Designing a minibinder for an Alcaligenaceae bacteriophage protein

How does a small protein cover greasy side chains while accommodating the charged ones beside them? That is the problem posed by this largely helical site on a bacteriophage protein from Alcaligenaceae. All structures here are modelled, and each verdict on binding is a prediction drawn from them rather than a measurement.

Target sequence: MSNPFRQARREKRRNKPYRPRAVHTPMLVATDLVLRPLEQIIDQLERDGTVTTDAKGYAVFQAGDGQWYPSDEAIEGVIWHFEMFCTRHGRELPLDGLRELHIALHYIKPVMESTVVKLKDAMPVLRRAMAMADPDDQLDLLQQTRIKAEMEARA

Starting binder, 74 residues: QSFRDFIRRLLKAFLSMIERGKSFGGFIFWFFLYIMALVRIYLDDDDDDDDDDEIERLAERVHERFLEALRRRR

The two are predicted to dock like this:
């Protein structure tokens, strides 16, 4: 498989004009790149009432590397992240729509219109929460979350 | 000090976890994608080639090993 990072970087260098150093906001841009597929799933649900599925009926999404990933498990990961975020910062965030979506996709059930409404209302709040977070704190949360996932993974 | 150093440490830790892990919970998928996004952002904004080759090679290895592990569970 070709290396998407090397190819993209090579193309950028070849075509790069001189420009001022851009404002570096890695957490904000990373949040956009990671949440965008979820928002595309929500938009498809609103438009068509369905999601993209594999041959067995399980929801999948295509990431920027061209690979297909299980939507069910990725959404579960988003929920865990924000739950840890909420606990760490003593906040409440609107996660009910994501939990409903996860359950629906996990059991291959229809997604209710009320769930889509909750999701559309929640996503701007979730984006803002991640965008406003202290970058060093978010990096530490990522490490703690990784450690938790490793401890809970089956040997 | 630097975001580069953080990315390098995070990639090494993740690679070690992938090489030792046998299954992936949903938590790992989201964090894998998030880390790859951070690497892409960092590499796209940096033109210093020699030192960035380490980050790029490490990210390639993480990406390849994660995809290999994903295929095996299916």
């Amino acid at each position: 498989m070709s290396n998407p990072f090397r190819q993209a970087r090579r193309e950028k260098r070849r075509n790069k004009p001189y420009r001022p150093r851009a404002v570096h906001t890695p957490m904000l841009v990373a949040t956009d790149l990671v949440l965008r597929p979820l928002e595309q799933i929500i938009d498809q649900l609103e438009r068509d009432g369905t999601v993209t599925t594999d041959a067995k009926g399980y929801a999948v999404f295509q990431a920027g590397d061209g690979q297909w990933y299980p939507s069910d498990e990725a959404i579960e990961g988003v929920i865990w992240h924000f739950e840890m975020f909420c606990t760490r910062h003593g906040r409440e965030l609107p996660l009910d729509g994501l939990r409903e979506l996860h359950i629906a996709l996990h059991y291959i059930k229809p997604v209710m219109e009320s769930t889509v409404v909750k999701l559309k209302d929640a996503m701007p709040v979730l984006r803002r929460a991640m965008a406003m977070a202290d970058p060093d704190d978010q990096l530490d949360l990522l490490q703690q979350t990784r450690i938790k996932a490793e401890m809970e993974a089956r040997a | 000090q630097s975001f580069r150093d953080f990315i390098r440490r995070l990639l090494k830790a993740f690679l070690s976890m992938i090489e030792r892990g046998k299954s992936f919970g949903g938590f790992i998928f989201w964090f894998f994608l998030y880390i790859m996004a951070l690497v892409r952002i960092y590499l796209d904004d940096d033109d210093d080639d020699d030192d960035d080759d380490e980050i790029e090679r490490l990210a390639e290895r993480v990406h390849e090993r994660f995809l290999e592990a994903l295929r095996r569970r299916r």

Each step alters the current lead, initially the starting binder. Residues belong to the binder unless marked as the target's.

Step 1. What follows from G26->L and D47->N? G26, in helix 2, grazes target E73, A74, E76 and G77, while loop residue D47 brushes target K16. Prediction: The pair is expected to hurt. The variant cannot be placed reliably, perhaps because leucine needs more room than glycine leaves.

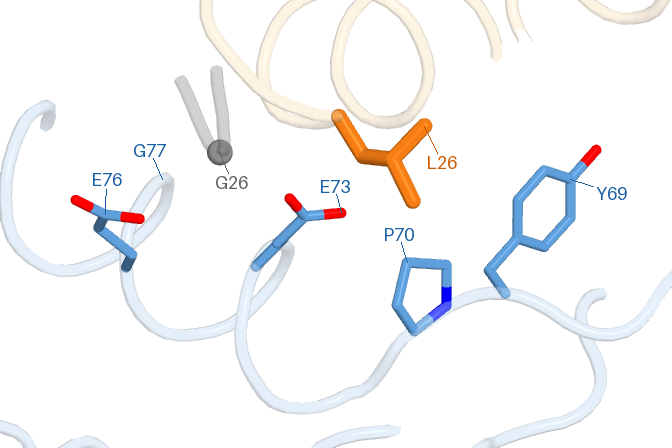
G26->L, overlaid on the earlier design's pose near target E73, E76 and G77, with the old residue gray, the new orange and the target's blue. Here and below, any dashes link polar atoms that lie close in one sampled model; the text follows the consensus of the predictions, so the two can differ.

Step 2. How do F14->D and L67->N fare? F14, in helix 1, has no lasting target contact; L67, in helix 3, rests against target Q67 and Y69. Prediction: A large loss, with no dependable binding mode. Replacing hydrophobic residues with short polar ones may destabilize the binder's helices.

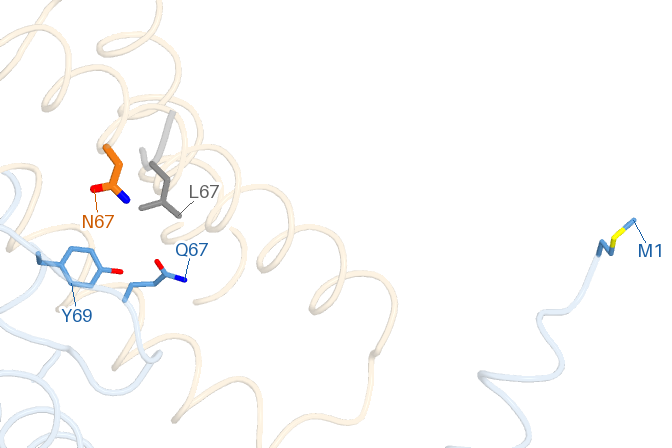
L67->N beside target Q67 and Y69.

Step 3. What about K22->V, F27->K, F31->S and E60->Q? Loop residue K22 touches target A155. In helix 2, F27 meets target W80, T145 and A149, and F31 meets target L142. E60, in helix 3, hydrogen-bonds to target N3. Prediction: The set is predicted to boost binding and becomes the current lead. K27 keeps the phenylalanine's partners, reaches target K148 and forms a salt bridge with target E152. V22 meets target A153, S31 makes only glancing contact, and Q60 disengages. Lysine's greasy stem and charged tip plausibly suit this mixed patch, though no change is isolated.

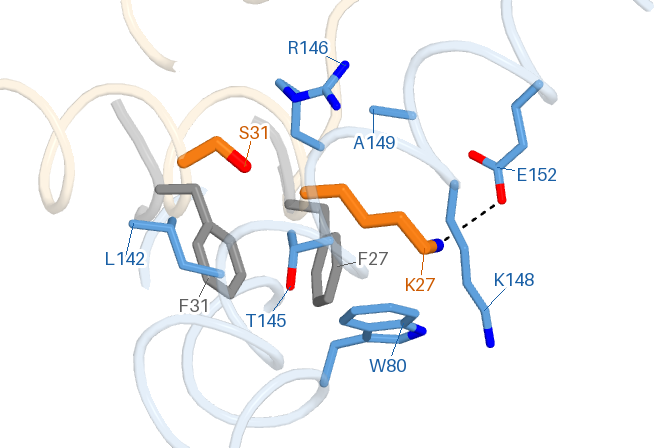
F27->K and F31->S among target W80, L142, R146 and E152.

Step 4. Where do L10->V and A37->K take us? L10, in helix 1, skims target L142, Q143 and R146; A37, in helix 2, sits against target A30 and L33. Prediction: Predicted affinity decreases. V10 touches target Q143, and K37 keeps target L33 but loses target A30. A long, charged residue may fit this nonpolar spot poorly.

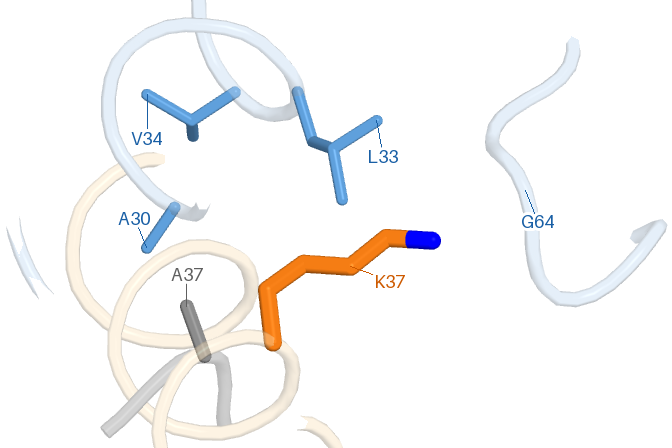
A37->K near target A30, L33 and V34.

Step 5. What happens with M36->W, D48->E, H63->D and R71->Y? Only H63, in helix 3, steadily engages the target, hydrogen-bonding to its D65. Prediction: Predicted binding falls sharply, and the complex becomes uncertain. Aspartate could repel target D65, or tryptophan could crowd the binder's fold.

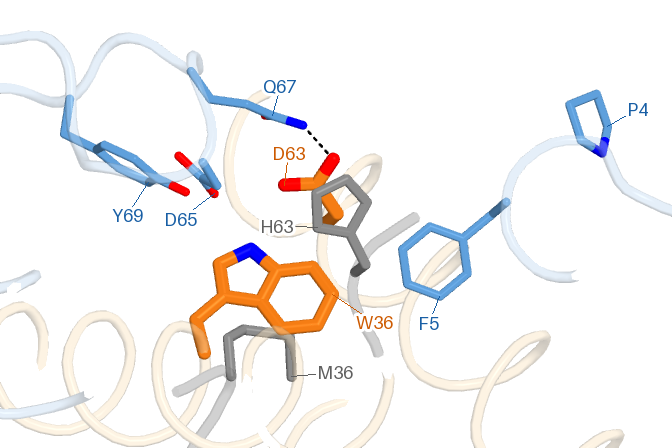
H63->D and M36->W near target F5, D65 and Y69.

Step 6. How does the lead respond to G26->D and D47->T? G26 lies lightly against target E73, E76 and G77, and D47 forms a salt bridge with target K16. Prediction: A large loss, without a trustworthy pose. Both replacements of G26 add bulk, suggesting limited space, and this one puts an acid beside glutamates. Both also accompany removal of the D47 charge, so the cause stays open.

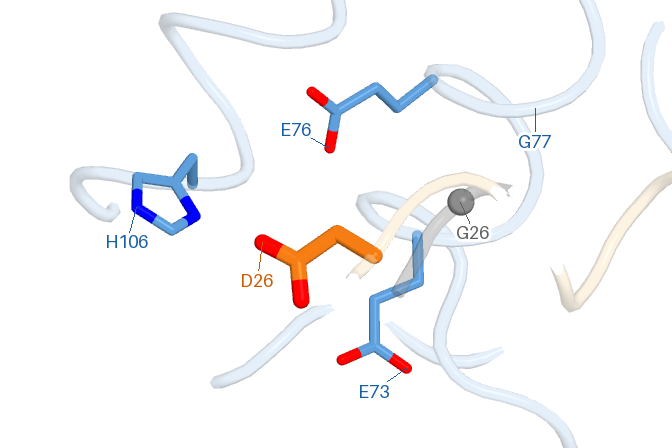
G26->D beside target E73, E76 and G77.

Step 7. What do K27->Y and A37->V bring? K27 lies along target W80, T145, K148 and A149 and pairs with target E152; A37 touches target A30 and L33. Prediction: They are predicted to diminish binding. Y27 retains only target W80 and T145, while V37 adds target V34. The missing salt bridge may outweigh that extra packing.

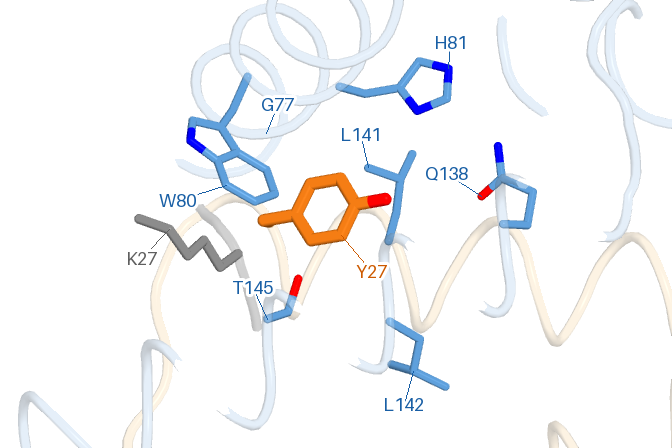
K27->Y near target W80, H81 and T145.

Step 8. And K27->L with R73->N? K27 forms a salt bridge with target E152, as does R73, in helix 3, with target E73. Prediction: The combination is predicted to be deleterious. L27 preserves most of the packing, but both bridges vanish, suggesting that complementary charge matters here.

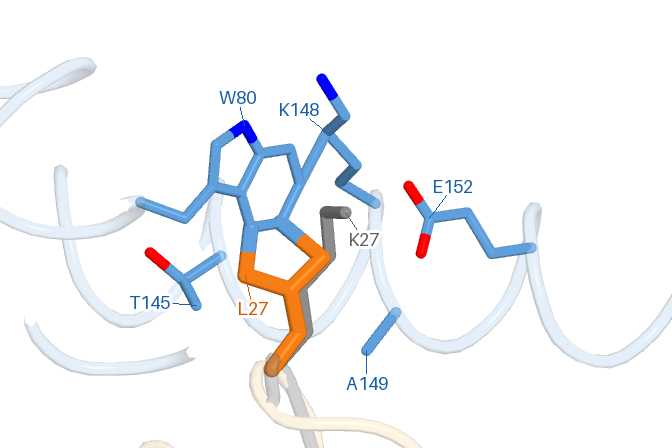
K27->L among target W80, K148 and E152.

Step 9. What comes of I41->T and L67->Q? I41, in helix 2, contacts target P26, V29, A30 and L33, while L67 leans on target Q67 and Y69. Prediction: A large gain makes this the current lead. T41 keeps target P26 and V29, and the binder's Q67 hydrogen-bonds to target Y69. Both spots may welcome some polarity. The asparagine of step 2 may have been too short, or undermined by F14->D.

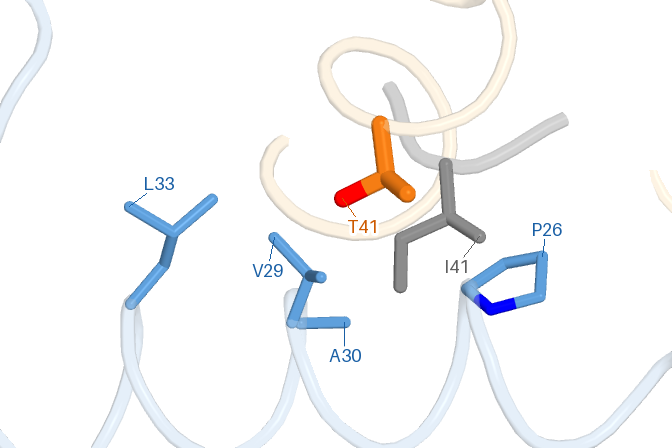
I41->T near target P26, V29, A30 and L33.

Step 10. How do F29->L, A37->S, L38->T and L70->Y perform? In helix 2, F29 covers target Y69, P70 and E73, A37 meets target A30 and L33, and L38 meets target M27 and A30. L70, in helix 3, touches target Y69. Prediction: Predicted affinity decreases steeply. L29 adds target A74 and Y70 shifts to target P70, but S37 loses target L33 and T38 scarcely engages. Hydroxyl groups probably suit that greasy stretch poorly.

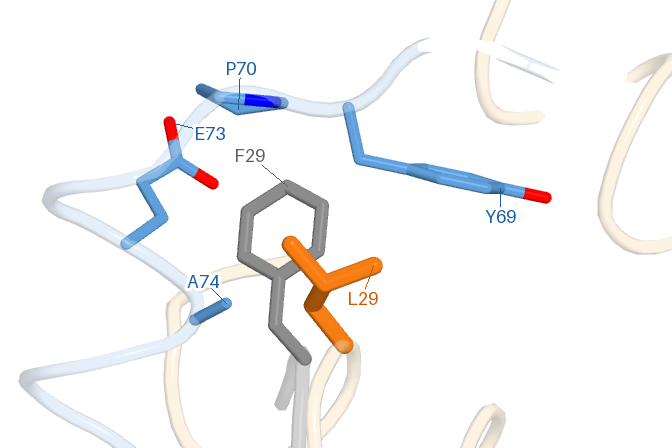
F29->L beside target Y69, P70, E73 and A74.

Step 11. What is the effect of Y34->L and L38->H? Y34, in helix 2, nestles among target A30, V34, M130 and L142 and hydrogen-bonds to target T31; L38 adjoins target M27 and A30. Prediction: They are expected to hurt badly. L34 loses the hydrogen bond and target A30 and M130, while H38 trades target A30 for L139. Tyrosine's reach and hydroxyl may both matter.

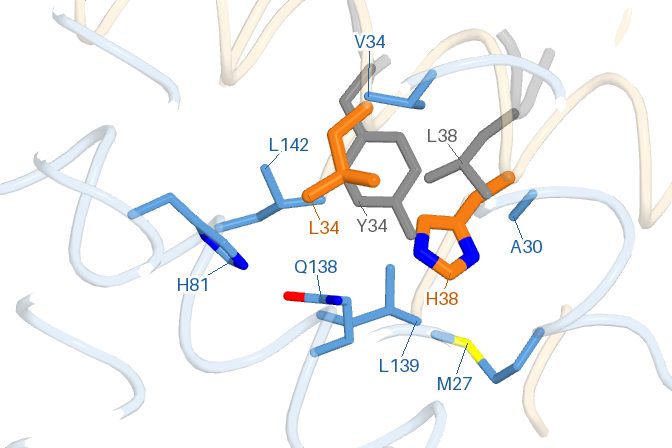
Y34->L and L38->H among target M27, A30, V34 and L142.

Step 12. What about L10->H, F24->Y, L38->A and T41->I? L10 touches target L142, and loop residue F24 grazes target E73. L38 contacts target M27 and A30; T41 contacts target P26 and V29. Prediction: The loss is large. H10 adds target Q143 and I41 regains its former partners, but Y24 disengages and A38 only skims target A30. Shrinking L38 may leave a gap, and the reversal at 41 may undo some of step 9.

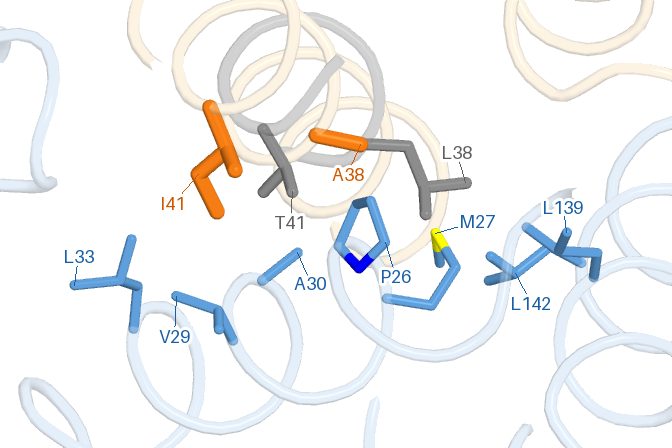
T41->I and L38->A near target P26, M27, V29 and A30.

Step 13. What do W30->H and F32->Y do? In helix 2, W30 sits among target V34, G77, V78, H81, M130 and T145, and F32 rests on target Y69. Prediction: They are predicted to diminish binding greatly. H30 hydrogen-bonds to target H81 but loses target V34, V78 and T145, while Y32 loosens from target Y69. The smaller histidine ring probably underfills the pocket.

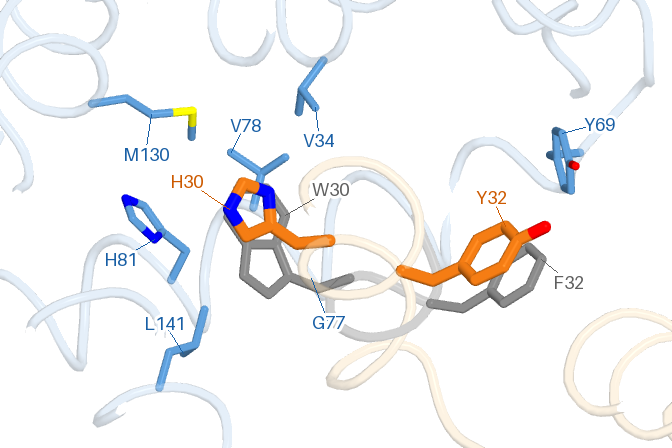
W30->H and F32->Y near target V34, Y69, V78 and H81.

Step 14. How do L10->R, F32->Y, L38->G and D46->V fare? L10 meets target L142, F32 target Y69, L38 target M27 and A30, and loop residue D46 target K16. Prediction: Predicted affinity drops heavily, and no convincing pose emerges. Arginine may be repelled by target R146, while glycine removes packing and could weaken helix 2.

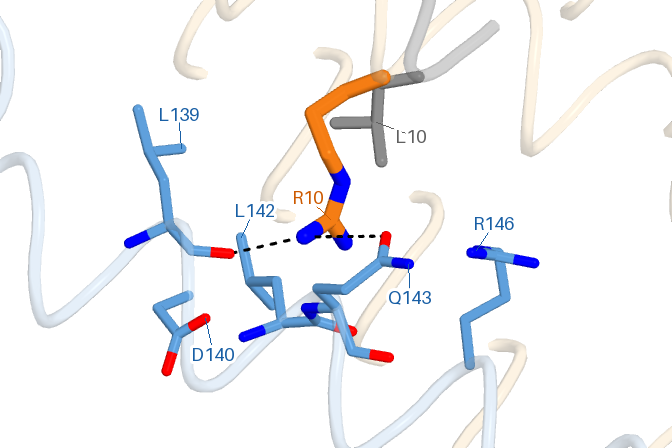
L10->R near target L142, Q143 and R146.

Step 15. What follows from L10->F and D51->E? L10 touches target L142; D51, in helix 3, has no stable target partner. Prediction: The pair is expected to help and becomes the current lead. F10 spans target L142, Q143 and R146, while E51 stays unengaged. The broad nonpolar ring likely covers this surface better than valine, leucine, histidine or arginine, though none is tested alone.

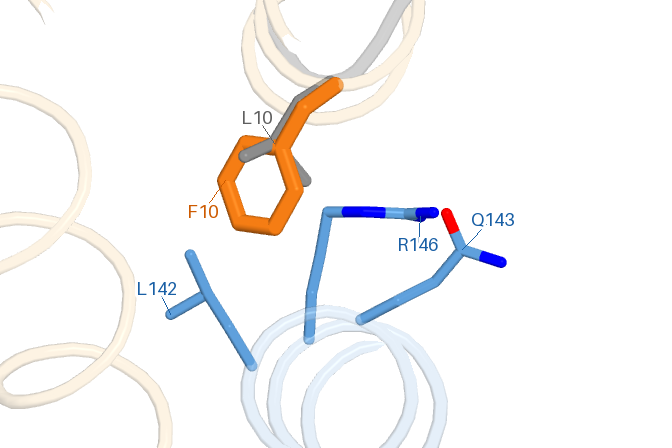
L10->F beside target L142, Q143 and R146.

Step 16. And L33->F, L38->M, D46->Q and L70->Y? L33, in helix 2, and L70 both touch target Y69. L38 meets target P26, M27 and A30, and D46 pairs with target K16. Prediction: The set is predicted to be neutral, so the lead stands. F33 adds target F61, Y70 adds target P70, and M38 contacts target M27 and L139, but Q46 loses the salt bridge. Gains and losses may cancel.

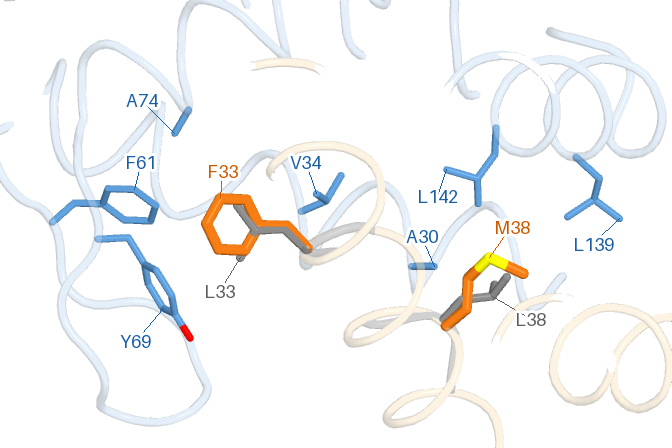
L38->M and L33->F near target A30, F61, Y69 and L139.

The best design carries the changes from steps 3, 9 and 15. It has a confidently modelled interface and a large predicted gain over the start.

Final binder: QSFRDFIRRFLKAFLSMIERGVSFGGKIFWSFLYIMALVRTYLDDDDDDDEDDEIERLAQRVHERFQEALRRRR

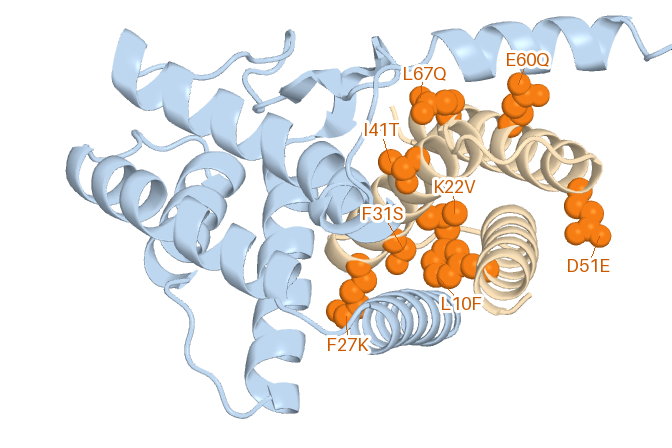
The whole final complex, with the target pale blue, the binder pale orange and side chains that differ from the start as orange spheres.

What does this target want? Every step combines changes, so preferences at single positions are inferences. The predictions favor a nonpolar core on binder helix 2: bulky W30 in the pocket by target V78 and H81, Y34 packing and hydrogen-bonding at target T31, small A37, and leucine or perhaps methionine at 38. On helix 1, they favor F10 across target L142 to R146.

Around that core, they favor polar partners: K27 for target E152, T41 beside target P26, and the binder's Q67 for target Y69, with H63 and R73 retained opposite target D65 and E73. They disfavor bulk at G26, acids facing the target's acids, uncharged replacements for K27, smaller residues at 30 and 34, and small or polar ones at 38.